# Side-chain swaps in a minibinder against prefoldin subunit 2

The target was prefoldin subunit 2 from Apocrita: MASDKKSGKSAKSTKSTTEILSEFQMLRNEQRAMANKLSEMEMGLNEHKTVIDTLKNVDPKRKCYRMTGGVLCECIVEDVMPALVTNKEQLIKVIDNLNEQLTKKGIEINEFKEKHNITIQHDMQQPQR

The starting design was an 88-residue minibinder: NSKNSKPISYAKFLKELKEARKKGESVLFVADTPKGAELIERKLYEAHLKTPEVTEEEFEEIMKEFRKAREKAGNGKVLEIDFSEENN

Predicted structure:
Amino acid sequence: MASDKKSGKSAKSTKSTTEILSEFQMLRNEQRAMANKLSEMEMGLNEHKTVIDTLKNVDPKRKCYRMTGGVLCECIVEDVMPALVTNKEQLIKVIDNLNEQLTKKGIEINEFKEKHNITIQHDMQQPQR
Amino acid sequence: NSKNSKPISYAKFLKELKEARKKGESVLFVADTPKGAELIERKLYEAHLKTPEVTEEEFEEIMKEFRKAREKAGNGKVLEIDFSEENN
């Protein structure tokens, strides 16, 4: 058996096309997941901004009642504010990172499409034996 | 528990709202999610049915002010339930 490599060239040619489609779908799925996460984080950031802006006009010693995950708690405004500000700052950092990742993923997807149009043409020009 | 945060039951919160109404004071409520205002209203209705801390008339007035506070907040998560106008 001269082809101990199991017709690796023929398998790689077919696998290359199948791998290309699979990788492209993975990249698009990753992009979609990042976009969905970004949208969630932006909503959360806007919500935190609104709450912080409202509470900053309130007496810091004022009592309030806060609902977190279905649990109702008696609190004081000045004790709630640091947690909200910290969460806001963390959301900003996550959003900035996701925007960078999303931009890079978009570029990666476009380059992948351009490369594989060329690879598909090259495969057709090189009939394999 | 946590230093400056202590859990409170919905029935006890309803009692606190009643006391604030008697004094013409306002109550500040903060939800972590936009649906928190809807959830708190449902929980107060359930608590009122199970353990009435107030009369039906008092409950209706409390919930009226709660809904008014929601309208003022729009989609905001900070509600100021203001009973000062009720004592006029």

The site combined target strands carrying Tyr65, Arg66, Met67 and Leu72 with a helix carrying Glu47, Val51, Thr54 and Leu55. The binder paired its first strand with the target backbone at Tyr65 and Met67, while its N-terminal loop ran alongside target Leu72 and Glu74. All structures and binding effects here are model predictions, so experiments might show something different.

## Along the target's helix and strands

The first variant combined K77Q and E85D. Binder Lys77, in a loop, lay against target Glu47 and Val51 and formed a salt bridge with Glu47, while binder Glu85 had no lasting target contact. This variant was predicted to bind more strongly and became the working design. Gln77 kept the Val51 contact without the salt bridge, Asp85 stayed clear, and binder Val30 gained contact with target Cys64. The salt bridge was apparently dispensable, though neither swap can be credited alone.

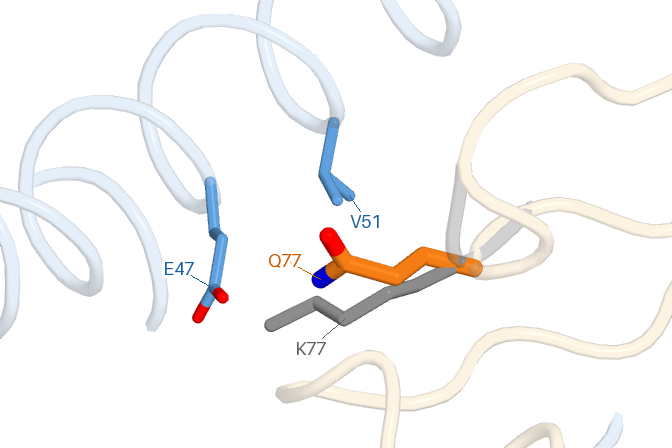
K77Q beside target Glu47 and Val51, with the old side chain gray, the new one orange and target residues blue. The close-ups each come from a single predicted structure, whose polar contacts are dashed; the description keeps to bonds found in a majority of the models.

Next came A31E with V78M. Binder Ala31, on the first strand, grazed target Val51 and Met67, and Val78, on the second, rested on target Val51, Thr54 and Leu55. Versus the working design, the pair bound worse in the model. Met78 kept the same partners, but Glu31 made no stable contact, and binder Val30 lost target Leu55, Cys64 and Arg66. A larger, charged residue in this greasy spot may have disturbed the strand, although methionine could share the blame.

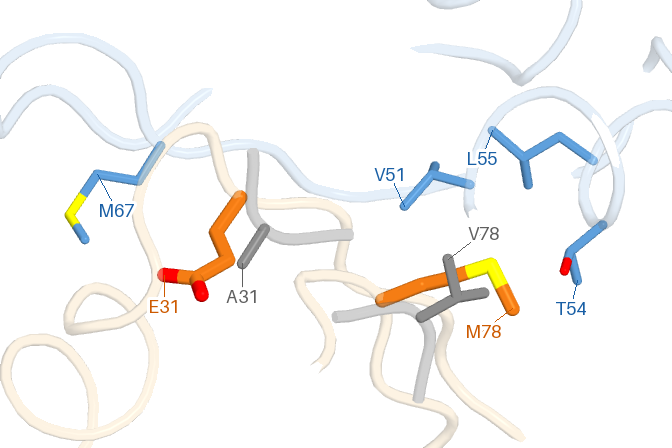
V78M and A31E with target Val51, Thr54, Leu55 and Met67.

Y10W changed a tyrosine in the binder's first helix that leaned on target Met67 and Leu72 and hydrogen-bonded to the backbone of Gly70. The swap seemed to hurt predicted binding. Trp10 retained the hydrophobic contacts but not the hydrogen bond, and binder Asp32 lost its backbone pairing with target Met67. Tyrosine probably suited this spot because its ring covered nonpolar side chains while its hydroxyl reached the target backbone.

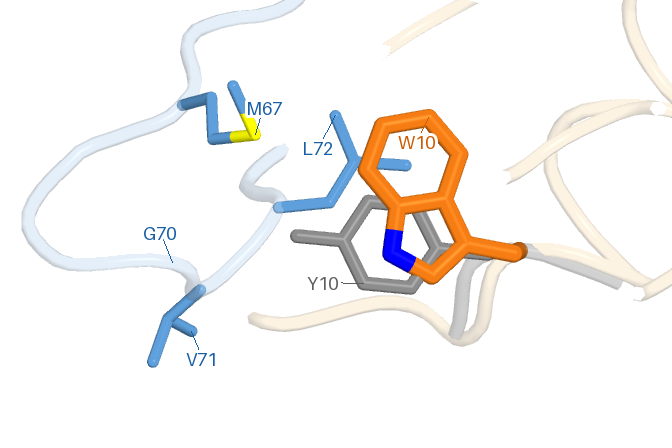
Y10W with target Met67, Gly70, Val71 and Leu72.

N4K and A31R replaced binder Asn4, a loop residue hydrogen-bonded to target Asp79, and Ala31, with its light touch on target Val51 and Met67. Predicted affinity fell sharply. Lys4 touched Asp79 without a hydrogen bond or salt bridge, and Arg31 only brushed Met67. Binder Val30 lost target Leu55 and Cys64, and Asp32 lost its backbone bond to Met67. Crowding by arginine could explain the loosened strand, but its effect was not separated from that of N4K.

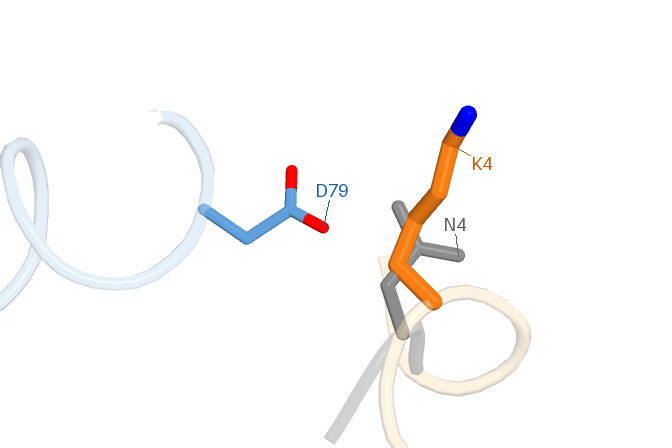
N4K next to target Asp79.

## The binder's second helix and nearby positions

P34K replaced a proline at the start of the binder's second helix that sat against target Glu47. The variant was predicted to bind more strongly and became the working design, now carrying K77Q, E85D and P34K. Lys34 kept the contact and added a hydrogen bond from its own backbone to Glu47. Proline has no backbone NH to donate, so freeing that group plausibly helped. The positive charge may also have suited the glutamate, although no salt bridge appeared.

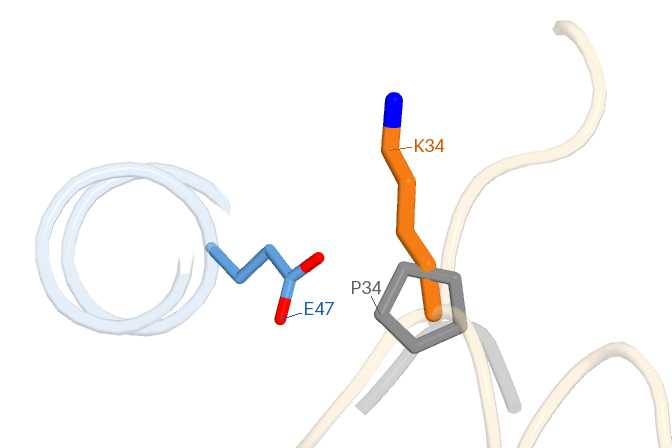
P34K beside target Glu47.

L49K altered binder Leu49, farther along that helix and without a persistent target contact. In the model it bound about as well as the working design and was not kept. Lys49 also stayed off the target, which probably explains why trading a hydrophobic side chain for a charged one mattered so little.

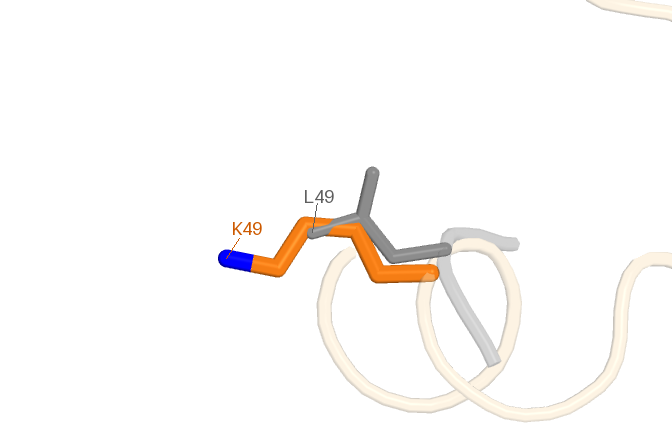
L49K, with no target residue close enough to draw.

K12E was paired with I40L. Binder Lys12, in the first helix, made no regular target contact, whereas Ile40, in the second, rested against target Met67. The pair seemed not to matter for predicted binding and was left out. Glu12 remained uninvolved and Leu40 still met Met67, suggesting that a similarly sized hydrophobic residue could do the same job.

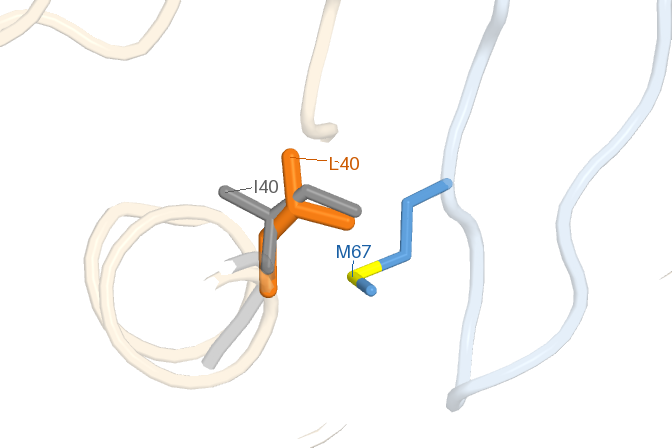
I40L against target Met67.

E65A and Q77I changed binder Glu65, in the third helix and off the interface, and Gln77, which in the current working design touched both target Glu47 and Val51. Computed affinity fell. Ala65 made no contact and Ile77 kept both partners, but binder Lys34 no longer nestled against Glu47, and Val78 lost target Leu55. A branched, nonpolar residue may fit this partly charged patch less comfortably than glutamine, though E65A could also have contributed.

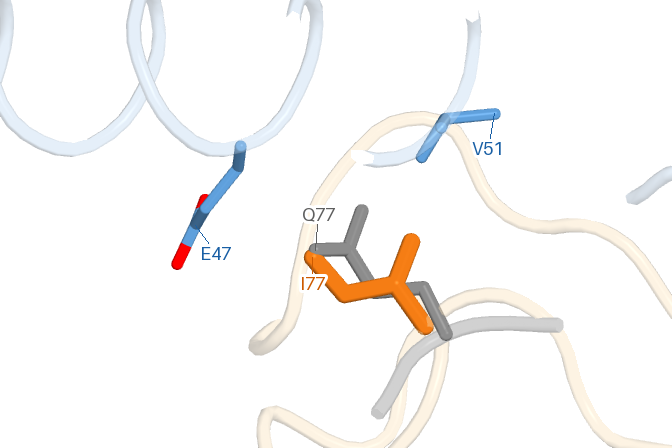
Q77I with target Glu47 and Val51.

I40L was then tried alone, again replacing the binder isoleucine that touched target Met67. This variant was expected to bind about as strongly as the working design, so Ile40 stayed. Leucine preserved the contact, and the target's flexible methionine apparently accommodated either branching pattern.

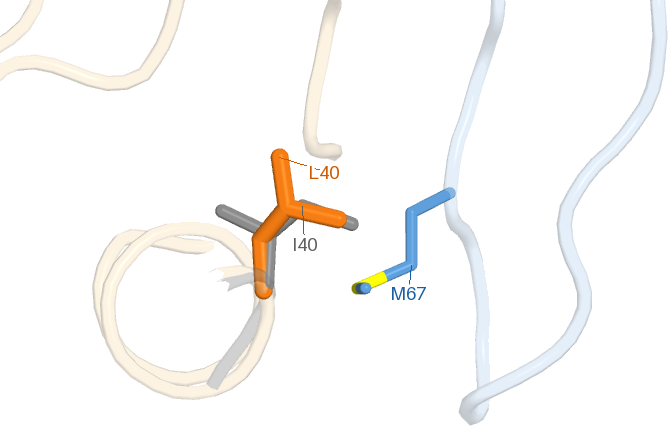
I40L and target Met67.

## The binder's helices and first strand

L49K returned alongside K50E, both at second-helix positions with no sustained target contact. Versus the working design, the pair was modelled to bind about equally well and was not adopted. Neither new residue engaged the target, so their charges presumably had little to act on.

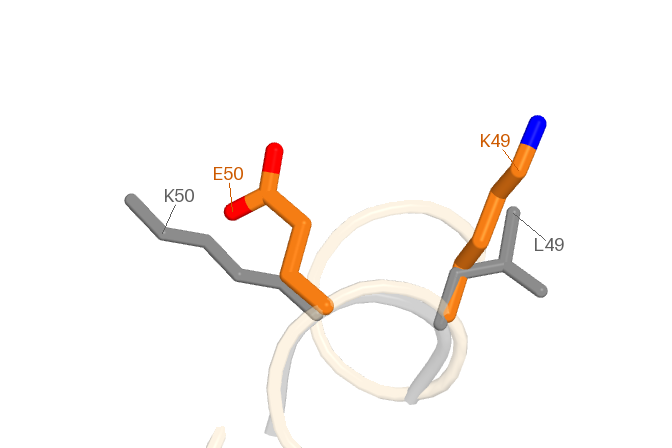
L49K and K50E, with no target residue near enough to show.

Another variant joined K12E with R42K. Binder Lys12 and Arg42, in the first and second helices, both lacked stable partners on the target. The swaps seemed not to affect predicted binding and were dropped. Glu12 and Lys42 found no partners either, consistent with tolerance for both a charge reversal and a conservative change off the interface.

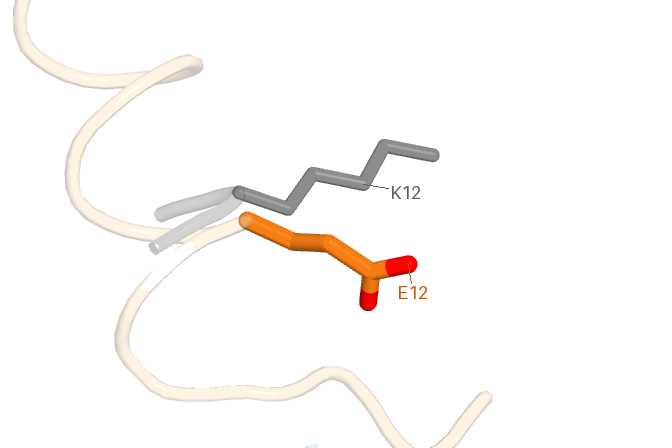
K12E, with no target residue within drawing range.

H48A trimmed binder His48, a second-helix residue that did not steadily touch the target. Predicted affinity held steady, and the working design was unchanged. Ala48 made no contact itself. Some appeared elsewhere, including binder Ser5 with target Cys73 and binder Leu39 with target Met67, but they brought no evident benefit.

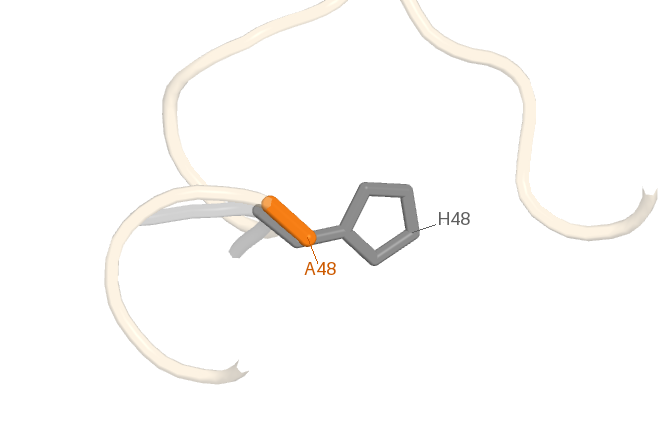
H48A, with no target residue close enough to draw.

E61K reversed the charge of binder Glu61, in the third helix and without a lasting target contact. The variant was predicted to bind about as strongly and was not retained. Lys61 likewise stayed clear, probably too far from the target's charges to matter.

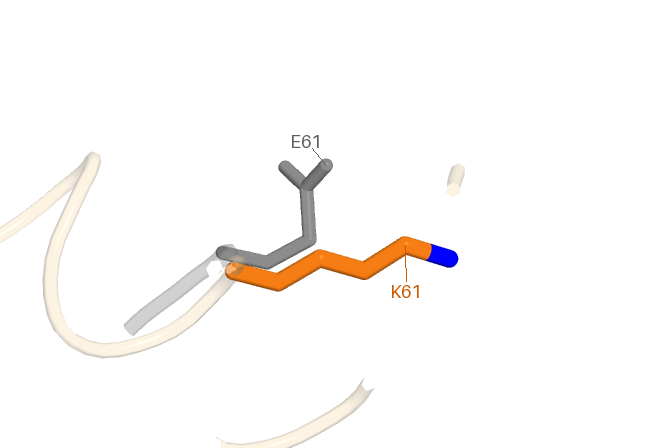
E61K, with no target residue near enough to show.

A31Y, on its own, replaced the binder's first-strand alanine that skimmed target Val51 and Met67. Versus the working design, it bound worse in the model. Despite its size, Tyr31 made only the same faint contacts, and neighboring Val30 lost target Cys64, as it had in the glutamate and arginine variants. With acidic, basic and aromatic replacements all accompanying weaker predicted binding, limited room was the simplest explanation, though only tyrosine was tested alone.

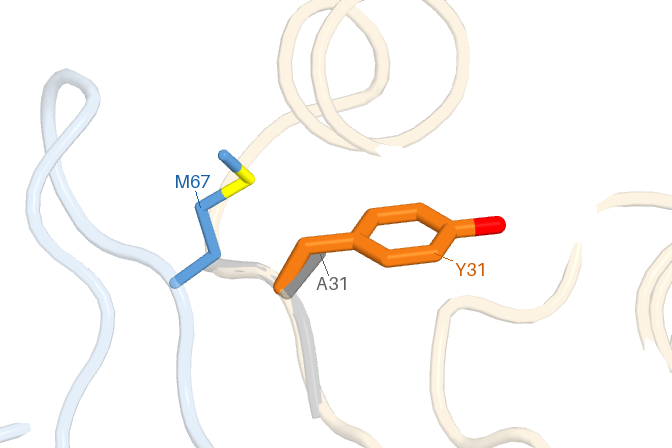
A31Y near target Met67.

H48K put a positive charge in place of binder His48, which had no regular partner on the target. It seemed to make little difference to predicted binding and was set aside. Like alanine, lysine formed no lasting contact here, suggesting that the interface was indifferent to this side chain.

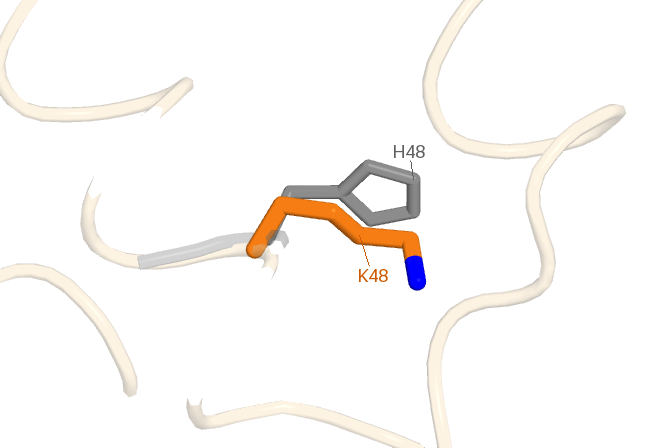
H48K, with no target residue within drawing range.

A73S added a hydroxyl to binder Ala73, a third-helix residue without a stable target contact. Computed affinity stayed about level, and the swap was not kept. Ser73 did not engage the target, but nearby binder Asn75 touched target Thr50 and hydrogen-bonded to Thr54. The contacts alone did not explain why these additions brought no gain.

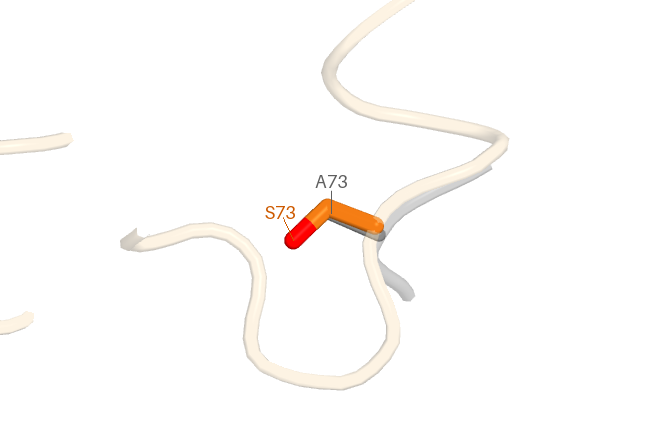
A73S, with no target residue close enough to draw.

## What the target wanted from a binder

The best design carried P34K, K77Q and E85D, and was predicted to bind far better than the start, with a confidently modelled interface: NSKNSKPISYAKFLKELKEARKKGESVLFVADTKKGAELIERKLYEAHLKTPEVTEEEFEEIMKEFRKAREKAGNGQVLEIDFSDENN

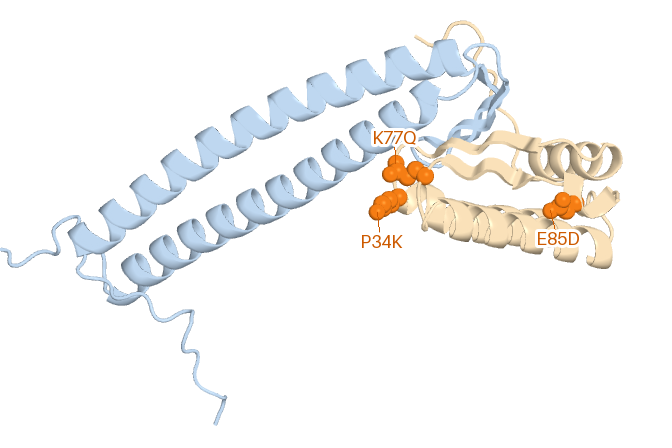
The final complex, with the target pale blue, the binder pale orange and side chains that differ from the start as orange spheres.

The predicted interface rested on backbone pairing of binder Leu28, Val30 and Asp32 with target Tyr65 and Met67, and of binder Lys6 and Ile8 with target Glu74 and Leu72. Hydrophobic binder residues Ile8, Tyr10, Phe13, Val27, Phe29 and Ile40 covered target Tyr65, Met67 and Leu72, while Val30 and Val78 met target Leu55. Binder Asp32 and Glu80 formed salt bridges with target Arg66 and Arg62, although these were never varied.

The predictions favored a small residue at binder position 31, tyrosine over tryptophan at 10, and either isoleucine or leucine at 40. Beside target Glu47, they favored lysine over proline at 34, probably for its backbone NH. More tentatively, since these were only changed in pairs, they favored neutral, polar glutamine at 77 and keeping Asn4 and Val78. They argued against bulk at 31 and against swaps that loosened the strand pairing or cost Tyr10 its hydrogen bond. Changes at binder positions 12, 42, 48, 49, 50, 61 and 73, all off the interface, made little predicted difference.